The starting design is a 118-residue nanobody directed at an IPExxxVDY family protein from Bacteroidota. Every structure here is computed, and each outcome comes from comparing modelled interfaces, not from measurement. Residues are numbered sequentially along each chain, without antibody numbering.

Target: MHETTAMARKKLISEPLSYPDLGIIGISSQLKDYRLAYHINLTAALSLTRLDDLPVYQEKEGTLPEFPLFAYYECNRRLHFYLIGNSNHTAKLVPAYRQADYFLLTKGPFDPEHLDSLLRTIRKIEGVQLAFNVEGAKVKNLEGIMTDLELHLVGKGV

Starting nanobody: QVQLQESGGGLVQAGGSLRLSCAASAADISGYYFGWYRQAPGKERAAAAAADSSGDTWAADSVKGRFTISRDNAKNTVYLQMNSLKPEDTAVYYCAALDDDDPREIYWGQGTQVTVSS

A model of the two together, with the target as the first chain:
Amino acid sequence: MHETTAMARKKLISEPLSYPDLGIIGISSQLKDYRLAYHINLTAALSLTRLDDLPVYQEKEGTLPEFPLFAYYECNRRLHFYLIGNSNHTAKLVPAYRQADYFLLTKGPFDPEHLDSLLRTIRKIEGVQLAFNVEGAKVKNLEGIMTDLELHLVGKGV
Amino acid sequence: QVQLQESGGGLVQAGGSLRLSCAASAADISGYYFGWYRQAPGKERAAAAAADSSGDTWAADSVKGRFTISRDNAKNTVYLQMNSLKPEDTAVYYCAALDDDDPREIYWGQGTQVTVSS
């Protein structure tokens, strides 16, 4: 009983540091956000729709910059898709990935072959210069970003 | 840190062929994504062809069937075979590399000029 309880506590503590159901694709593109979303929708058969810009608290700067946000839920796969801009004139969402202008996030049942297929599809878009996988562990403020995203989406159905 | 040097550009008549080379200074390029990009006068740099670390390749619609990217990991070299060249292919061609395991840096070559005369 003690060992089971201790393992349950360790599992609960470690889960906030892990996002096993999250895929992240960095995208380098000079396309405007609505044009990139259009091309992603066309080539990957998604229906990303613009939402209110995503406010993300940046603790070091003490600011709450807002970033472009598009969302889509694919019920057949139970996958959420979010396209988020990395820049807003004055701030970067993830400064360590300066070559990324956007991030496409997938959240839901993990399928690495689907994520890889999505990456290859995005790489073929004429206005996309580069696309690449981003390991969540290398995004310093991933937990803060995901918390702010979840709060922003409350009551919006996506 | 990867340094890239393109070679093989030049003047060629329409319908001709060229092979571009991109020599990389890395000890092992097997984990890298490579792309060939081109920039025509007055236009933005655009992707022409790419090869990922698993060996899969891609080419833009405008060059599909005519351009083929390949890589020789033993020689740390990436190639672009350009066949059936058209005047529209005239551009500076750049090689770029990205570590698929740590994609925070993009490494660019200095470019090589390709001129296709009609």
């Amino acid at each position: 009983m003690h060992e089971t309880t201790a393992m349950a506590r360790k599992k609960l503590i470690s889960e906030p540091l892990s996002y096993p159901d999250l895929g992240i694709i960095g995208i380098s593109s000079q396309l405007k956000d609505y044009r990139l979303a259009y091309h992603i929708n066309l080539t990957a058969a998604l229906s990303l729709t613009r939402l209110d810009d995503l406010p993300v608290y940046q603790e070091k700067e003490g600011t709450l910059p807002e970033f472009p946000l598009f969302a889509y839920y694919e019920c057949n796969r139970r996958l959420h898709f979010y396209l988020i801009g990395n820049s807003n004139h004055t701030a970067k969402l993830v400064p360590a990935y300066r070559q990324a202008d956007y991030f496409l996030l997938t959240k839901g049942p993990f399928d690495p072959e689907h994520l890889d297929s999505l990456l290859r599809t995005i790489r073929k878009i004429e206005g996309v210069q580069l696309a690449f996988n981003v390991e969540g562990a290398k995004v310093k403020n991933l937990e803060g970003i995901m918390t702010d995203l979840e709060l922003h989406l409350v009551g919006k159905g996506v | 840190q990867v340094q890239l040097q393109e070679s093989g550009g030049g003047l060629v008549q329409a319908g001709g062929s060229l092979r571009l080379s991109c020599a990389a200074s890395a000890a092992d390029i097997s984990g890298y994504y490579f792309g060939w990009y081109r920039q025509a006068p007055g236009k933005e740099r655009a992707a022409a062809a790419a090869a990922d670390s698993s060996g899969d390749t891609w080419a833009a619609d405008s060059v599909k069937g005519r351009f083929t990217i390949s890589r020789d990991n033993a020689k740390n070299t990436v190639y672009l075979q350009m066949n059936s060249l058209k005047p529209e292919d005239t551009a500076v061609y750049y090689c770029a590399a990205l570590d698929d395991d740590d994609p925070r840096e993009i490494y660019w070559g200095q470019g090589t000029q390709v001129t296709v005369s009609s």

The nanobody sits across a target helix (Arg120 to Lys124), a strand (Gln129 to Asn133) and a loop (Ala96 to Gln99). Its Asp52, Asp56 and Asp100 form salt bridges with the helix arginines, while its Tyr33, Tyr37 and Leu98 rest on the strand and its Pro103 and Arg104 meet the loop. Each variant is built on, and compared with, the best design so far, called the parent sequence.

## Variant 1

With p.Asp101Leu and p.Asp102Glu in CDR3, predicted binding is reduced. In the parent sequence, the backbone of Asp101 hydrogen-bonds to target Lys138, which Asp102 only grazes. The variant has no reliable pose. Removing an acid near a lysine may be costly, but the two changes cannot be separated.

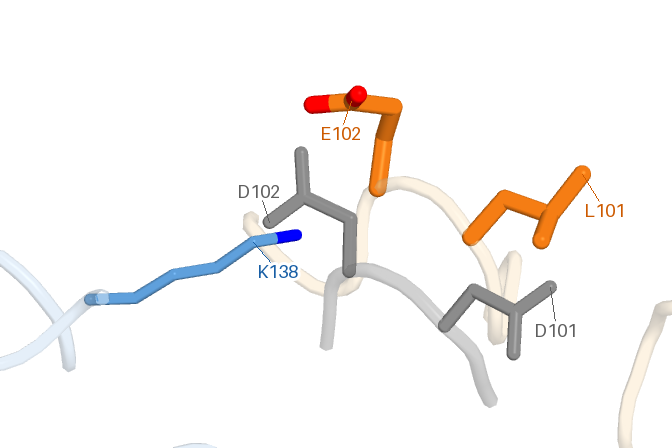
Changes p.Asp101Leu and p.Asp102Glu are laid onto the parent pose near Lys138, with old side chains gray, new ones orange and target residues blue. Each close-up shows one of several predicted models, with close polar atoms joined by dashes; the text counts only contacts that most of the models share.

## Variant 2

The CDR3 change p.Arg104Ile gives a poorer predicted binder. Arg104 lies against target Ala96 and Tyr97, whereas the isoleucine variant cannot be placed with confidence. A short, branched side chain may lack the reach to cover this loop.

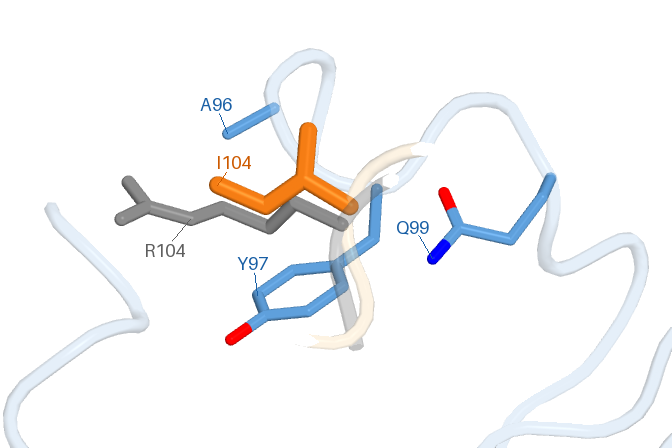
Change p.Arg104Ile is shown with target Ala96, Tyr97 and Gln99.

## Variant 3

For p.Asp99Arg, also in CDR3, predicted binding is reduced. The binder's Asp99 has no steady target contact, so no lost interaction explains the variant's uncertain pose. The charge reversal might disturb the shape of CDR3.

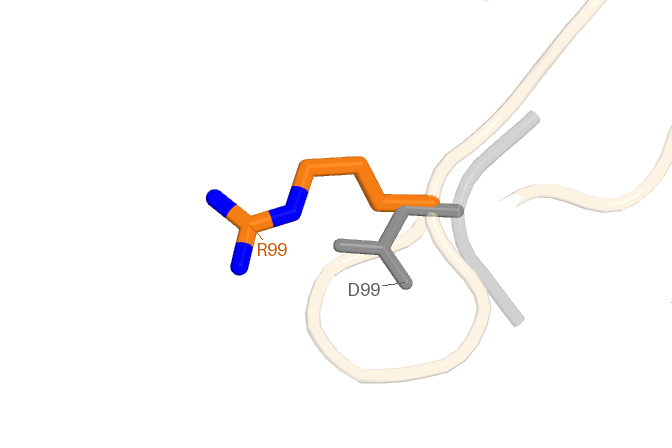
Change p.Asp99Arg is shown with no target residue close enough to draw.

## Variant 4

Introducing p.Leu98Arg produces a poorer predicted binder. Leu98, in CDR3, rests on target Phe132, and with arginine no dependable pose emerges. A long, charged side chain probably fits badly against this hydrophobic part of the strand.

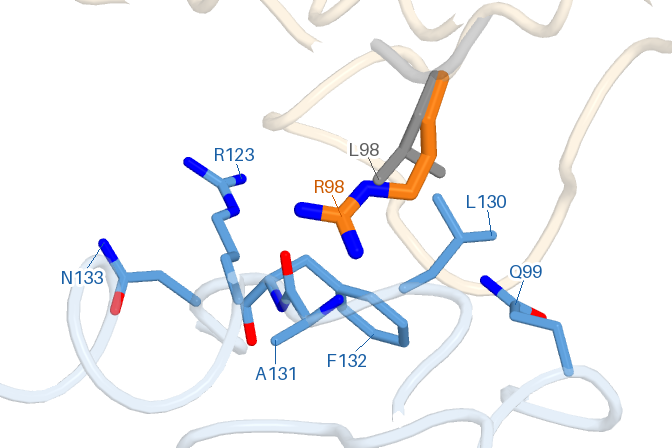
Change p.Leu98Arg is laid onto the parent pose near target Gln99, Arg123, Leu130 and Phe132.

## Variant 5

Together, p.Asp56Ser, p.Asp100Glu and p.Glu105Trp improve predicted binding. In CDR2, Ser56 makes a hydrogen bond to target Arg120 where aspartate made a salt bridge. In CDR3, the longer Glu100 keeps the salt bridge to target Arg123, and Trp105, like the glutamate before it, only brushes target Gln99. The binder's Asp52 also gains a salt bridge to Arg123. No single change can be credited, and all three enter the parent sequence.

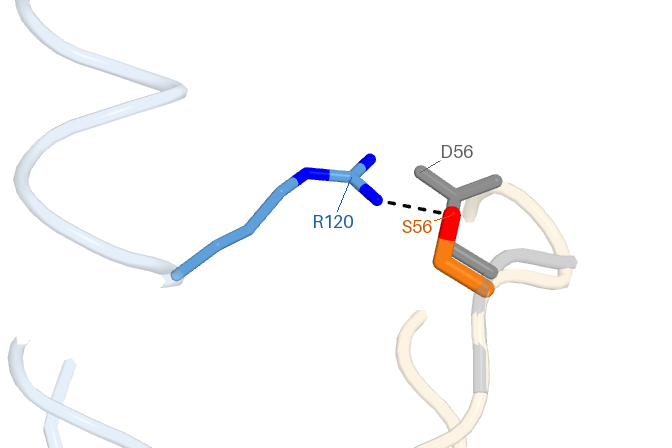
Change p.Asp56Ser is shown with target Arg120.

## Variant 6

Combining p.Pro103Arg and p.Ile106Val in CDR3 gives a much poorer predicted binder. Pro103 nestles against target Tyr97 and Phe132, with a backbone hydrogen bond to Gln99, and Ile106 touches target Leu130. The model finds no convincing pose for the variant. Losing proline's rigid ring, shortening the isoleucine, or both could be responsible.

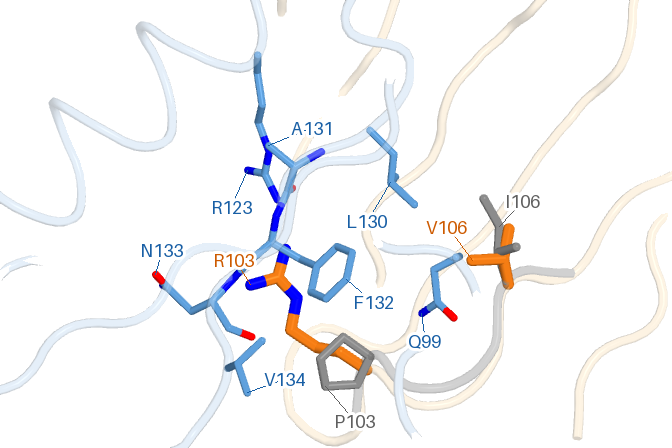
Changes p.Pro103Arg and p.Ile106Val are laid onto the parent pose near target Gln99, Arg123, Leu130 and Phe132.

## Variant 7

The reversion p.Ser56Asp is a better predicted binder. A salt bridge to target Arg120 replaces the serine's hydrogen bond, although the binder loses the Asp52 bridge to Arg123 and a Ser54 hydrogen bond to Arg120. Charge pairing appears to suit this position, which suggests that variant 5 improved despite its serine. Asp56 is carried forward.

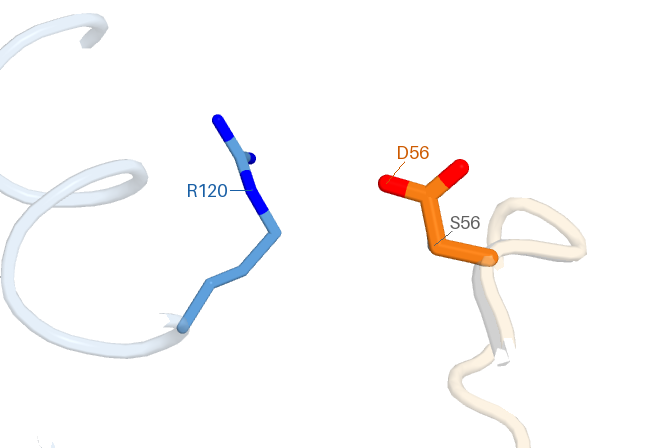
Change p.Ser56Asp is shown with target Arg120.

## Variant 8

With p.Tyr33Glu in CDR1, predicted binding is greatly reduced. Tyr33 lies against target Arg123 and Leu130, and the glutamate variant has no trustworthy placement. Although an acid could pair with the arginine, it probably cannot replace the ring's broad contact with the leucine.

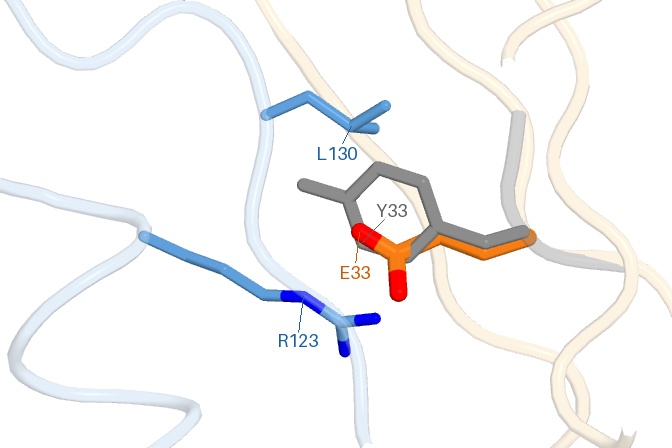
Change p.Tyr33Glu is laid onto the parent pose near target Arg123 and Leu130.

## Variant 9

The change p.Leu98Tyr reduces predicted binding. Leu98 touches target Leu130 and Phe132 in this parent sequence. Tyrosine keeps the Phe132 contact and adds hydrogen bonds to Arg123 and the Ala131 backbone, but neither it nor the binder's Tyr33 now rests on Leu130. The new polar contacts apparently do not compensate for the disturbed hydrophobic fit.

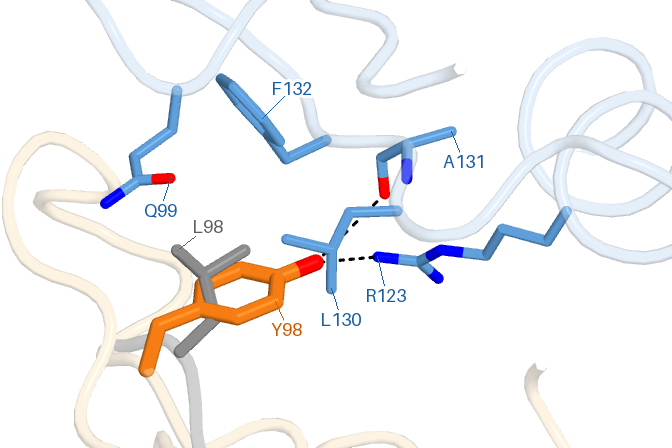
Change p.Leu98Tyr is shown with target Arg123, Leu130, Ala131 and Phe132.

## Variant 10

A variant carrying p.Tyr33Asp, p.Asp101Ile and p.Ile106Leu is a far poorer predicted binder. The parent residues contact target Arg123 and Leu130 (Tyr33), Lys138 (Asp101) and Leu130 (Ile106), but the variant's pose is unresolved. An acid at position 33 is a plausible cause, given variant 8, though the other changes may contribute.

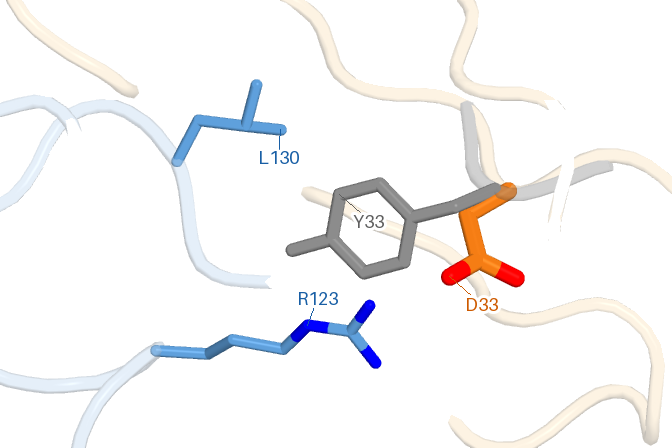
Change p.Tyr33Asp is laid onto the parent pose near target Arg123 and Leu130.

## Variant 11

Under p.Asp56Glu, p.Trp58Phe and p.Asp102Thr, predicted binding is sharply reduced. Beforehand, Asp56 pairs with target Arg120, Trp58 in CDR2 leans on target Lys124, and Asp102 scarcely reaches target Lys138. No reliable pose remains. Both CDR2 changes are chemically conservative, so side-chain size may matter along the helix, but the cause is not isolated.

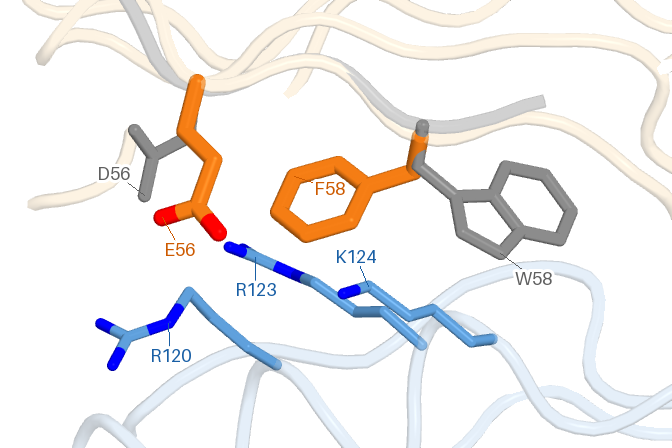
Changes p.Trp58Phe and p.Asp56Glu are laid onto the parent pose near target Arg120, Arg123 and Lys124.

## Variant 12

The CDR2 pair p.Asp52Tyr and p.Trp58Arg yields a much better predicted binder. Whereas Asp52 only skims the helix arginines, Tyr52 lies on target Arg123 and Leu130 and hydrogen-bonds to the Ala131 backbone. Arg58 retains tryptophan's contact with target Lys124, adding hydrogen bonds to the backbones of Arg123 and Ile125 and a salt bridge to Glu126. Arginine plausibly suits the end of this helix, where backbone carbonyls lie beside an acid.

Elsewhere, framework Asp61 gains a backbone hydrogen bond to target Glu126, and Leu98 meets target Gln99. The binder gives up Tyr33's contact with Arg123, Tyr37's hydrogen bond to Gln129 and Glu44's contact with Gln30. The improvement belongs to the pair, and both changes join the parent sequence.

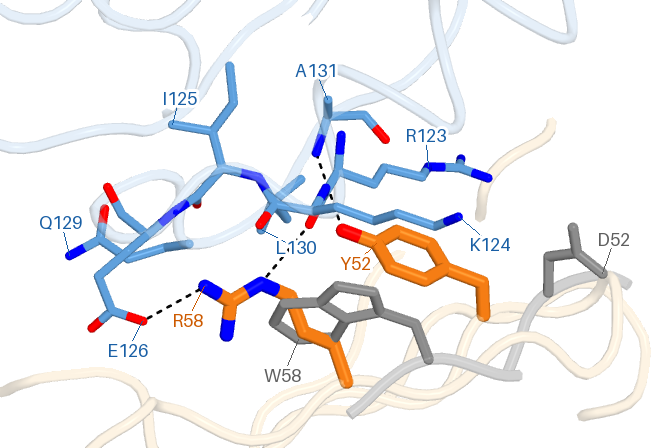
Changes p.Trp58Arg and p.Asp52Tyr are shown with target Arg123, Lys124, Ile125, Glu126, Leu130 and Ala131.

## Variant 13

With p.Leu98Ile, predicted binding is greatly reduced. Isoleucine contacts target Leu130 instead of Gln99, while framework Tyr37 loses its contact with target Gln129 and Asp61 its hydrogen bond to Glu126. Since arginine and tyrosine also fare worse here, the position seems to depend on leucine's shape as well as its hydrophobicity.

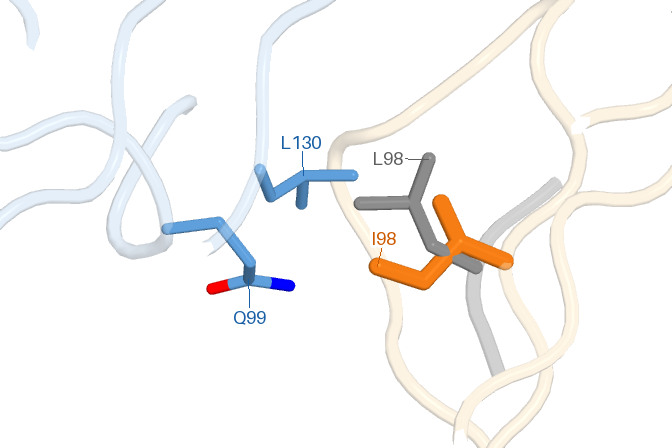
Change p.Leu98Ile is shown with target Gln99 and Leu130.

## Variant 14

The change p.Tyr52Glu makes a far poorer predicted binder. Tyr52 spans target Arg123, Leu130 and Ala131, and with glutamate the complex cannot be modelled confidently. Earlier parent sequences accommodate aspartate here, but alongside Arg58 the interface appears to rely on the aromatic ring and its hydrogen bond.

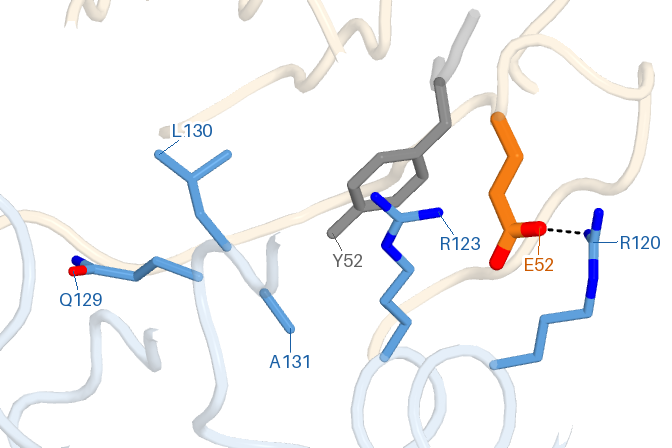
Change p.Tyr52Glu is shown with target Arg120, Arg123, Leu130 and Ala131.

## Variant 15

After the reversion p.Trp105Glu, predicted binding is essentially unchanged. Both side chains make only glancing contact with target Gln99, which probably explains why such different chemistries are tolerated. The parent sequence keeps Trp105.

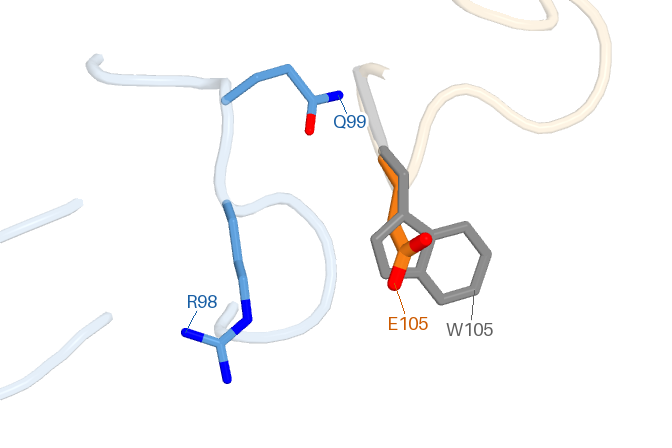
Change p.Trp105Glu is shown with target Arg98 and Gln99.

## Variant 16

For p.Pro103Asp, predicted binding is strongly reduced. The nanobody shifts, and the residue leaves target Tyr97, Phe132 and Gln99 for a salt bridge to Arg123 and a hydrogen bond to Asn133. Framework Glu44 gains a salt bridge to target Lys92, but Arg45 approaches the like-charged target Arg98, and the bonds from Arg58 and Asp61 to Glu126 disappear. Consistent with variant 6, proline seems to hold CDR3 against the target's aromatic residues.

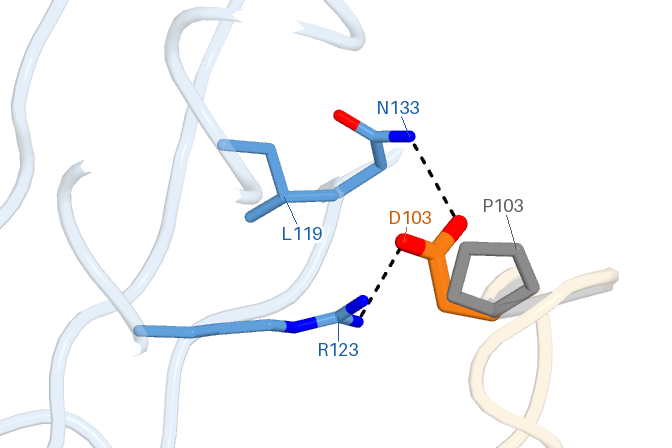
Change p.Pro103Asp is shown near target Leu119, Arg123 and Asn133, with the parent binder laid onto the new pose.

## Variant 17

Pairing p.Arg58Gly with p.Asp101Glu results in a much poorer predicted binder. The pose moves, and Gly58 merely grazes target Val128 and Gln129, without arginine's hydrogen bonds or salt bridge. Glu101 keeps the backbone bond to target Lys138 but lies near the like-charged Glu135. The binder's Tyr33 gains contacts with Arg123 and Phe132, while Tyr37 and Asp61 lose theirs with Gln129 and Glu126. Removing the arginine is a likely cause, though repulsion at Glu101 may add to it.

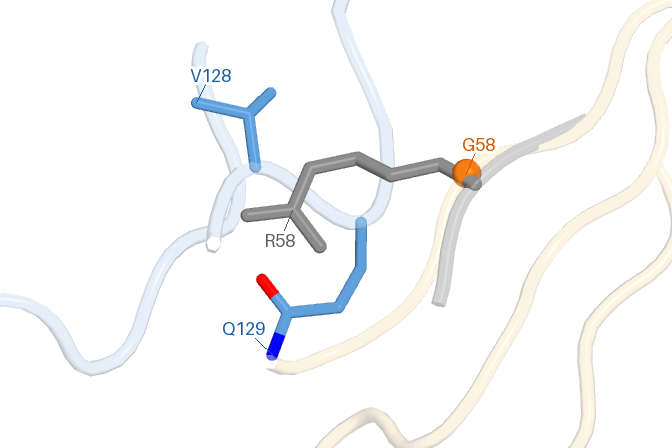
Change p.Arg58Gly is shown near target Val128 and Gln129, with the parent binder laid onto the new pose.

## Final design and target preferences

The best design is variant 12, which differs from the start by p.Asp52Tyr, p.Trp58Arg, p.Asp100Glu and p.Glu105Trp. It is a far better predicted binder than the starting nanobody, and its interface is modelled with confidence.

Final nanobody: QVQLQESGGGLVQAGGSLRLSCAASAADISGYYFGWYRQAPGKERAAAAAAYSSGDTRAADSVKGRFTISRDNAKNTVYLQMNSLKPEDTAVYYCAALDEDDPRWIYWGQGTQVTVSS

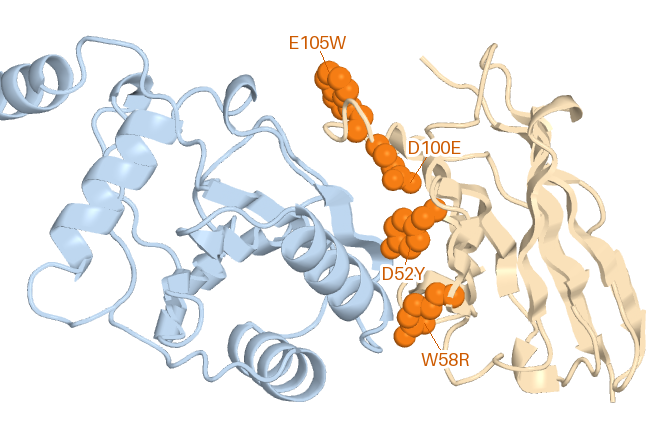
The whole final complex is shown with the target pale blue, the binder pale orange and side chains that differ from the start as orange spheres.

The predictions favor tyrosines at binder positions 33 and 52 to cover target Leu130, together with an arginine at 58 that reaches the helix-end backbone and Glu126. Framework Tyr37 and Ala47 support this arrangement against target Gln129. In CDR3, they favor leucine at 98, proline at 103 against target Tyr97 and Phe132, and arginine at 104 along Ala96 and Tyr97. An acid at 100 pairs with target Arg123, and the backbone at 101 meets Lys138. Aspartate is preferred to serine at 56, although its bridge to Arg120 is not among the final contacts, and position 105 accepts either residue tried.

The predictions disfavor acids in place of Tyr33, Tyr52 or Pro103, despite the basic helix nearby, as well as arginine at 99 and even a conservative replacement of Leu98. New hydrogen bonds or salt bridges appear to help little when they displace the close fit along the target's strand and loops.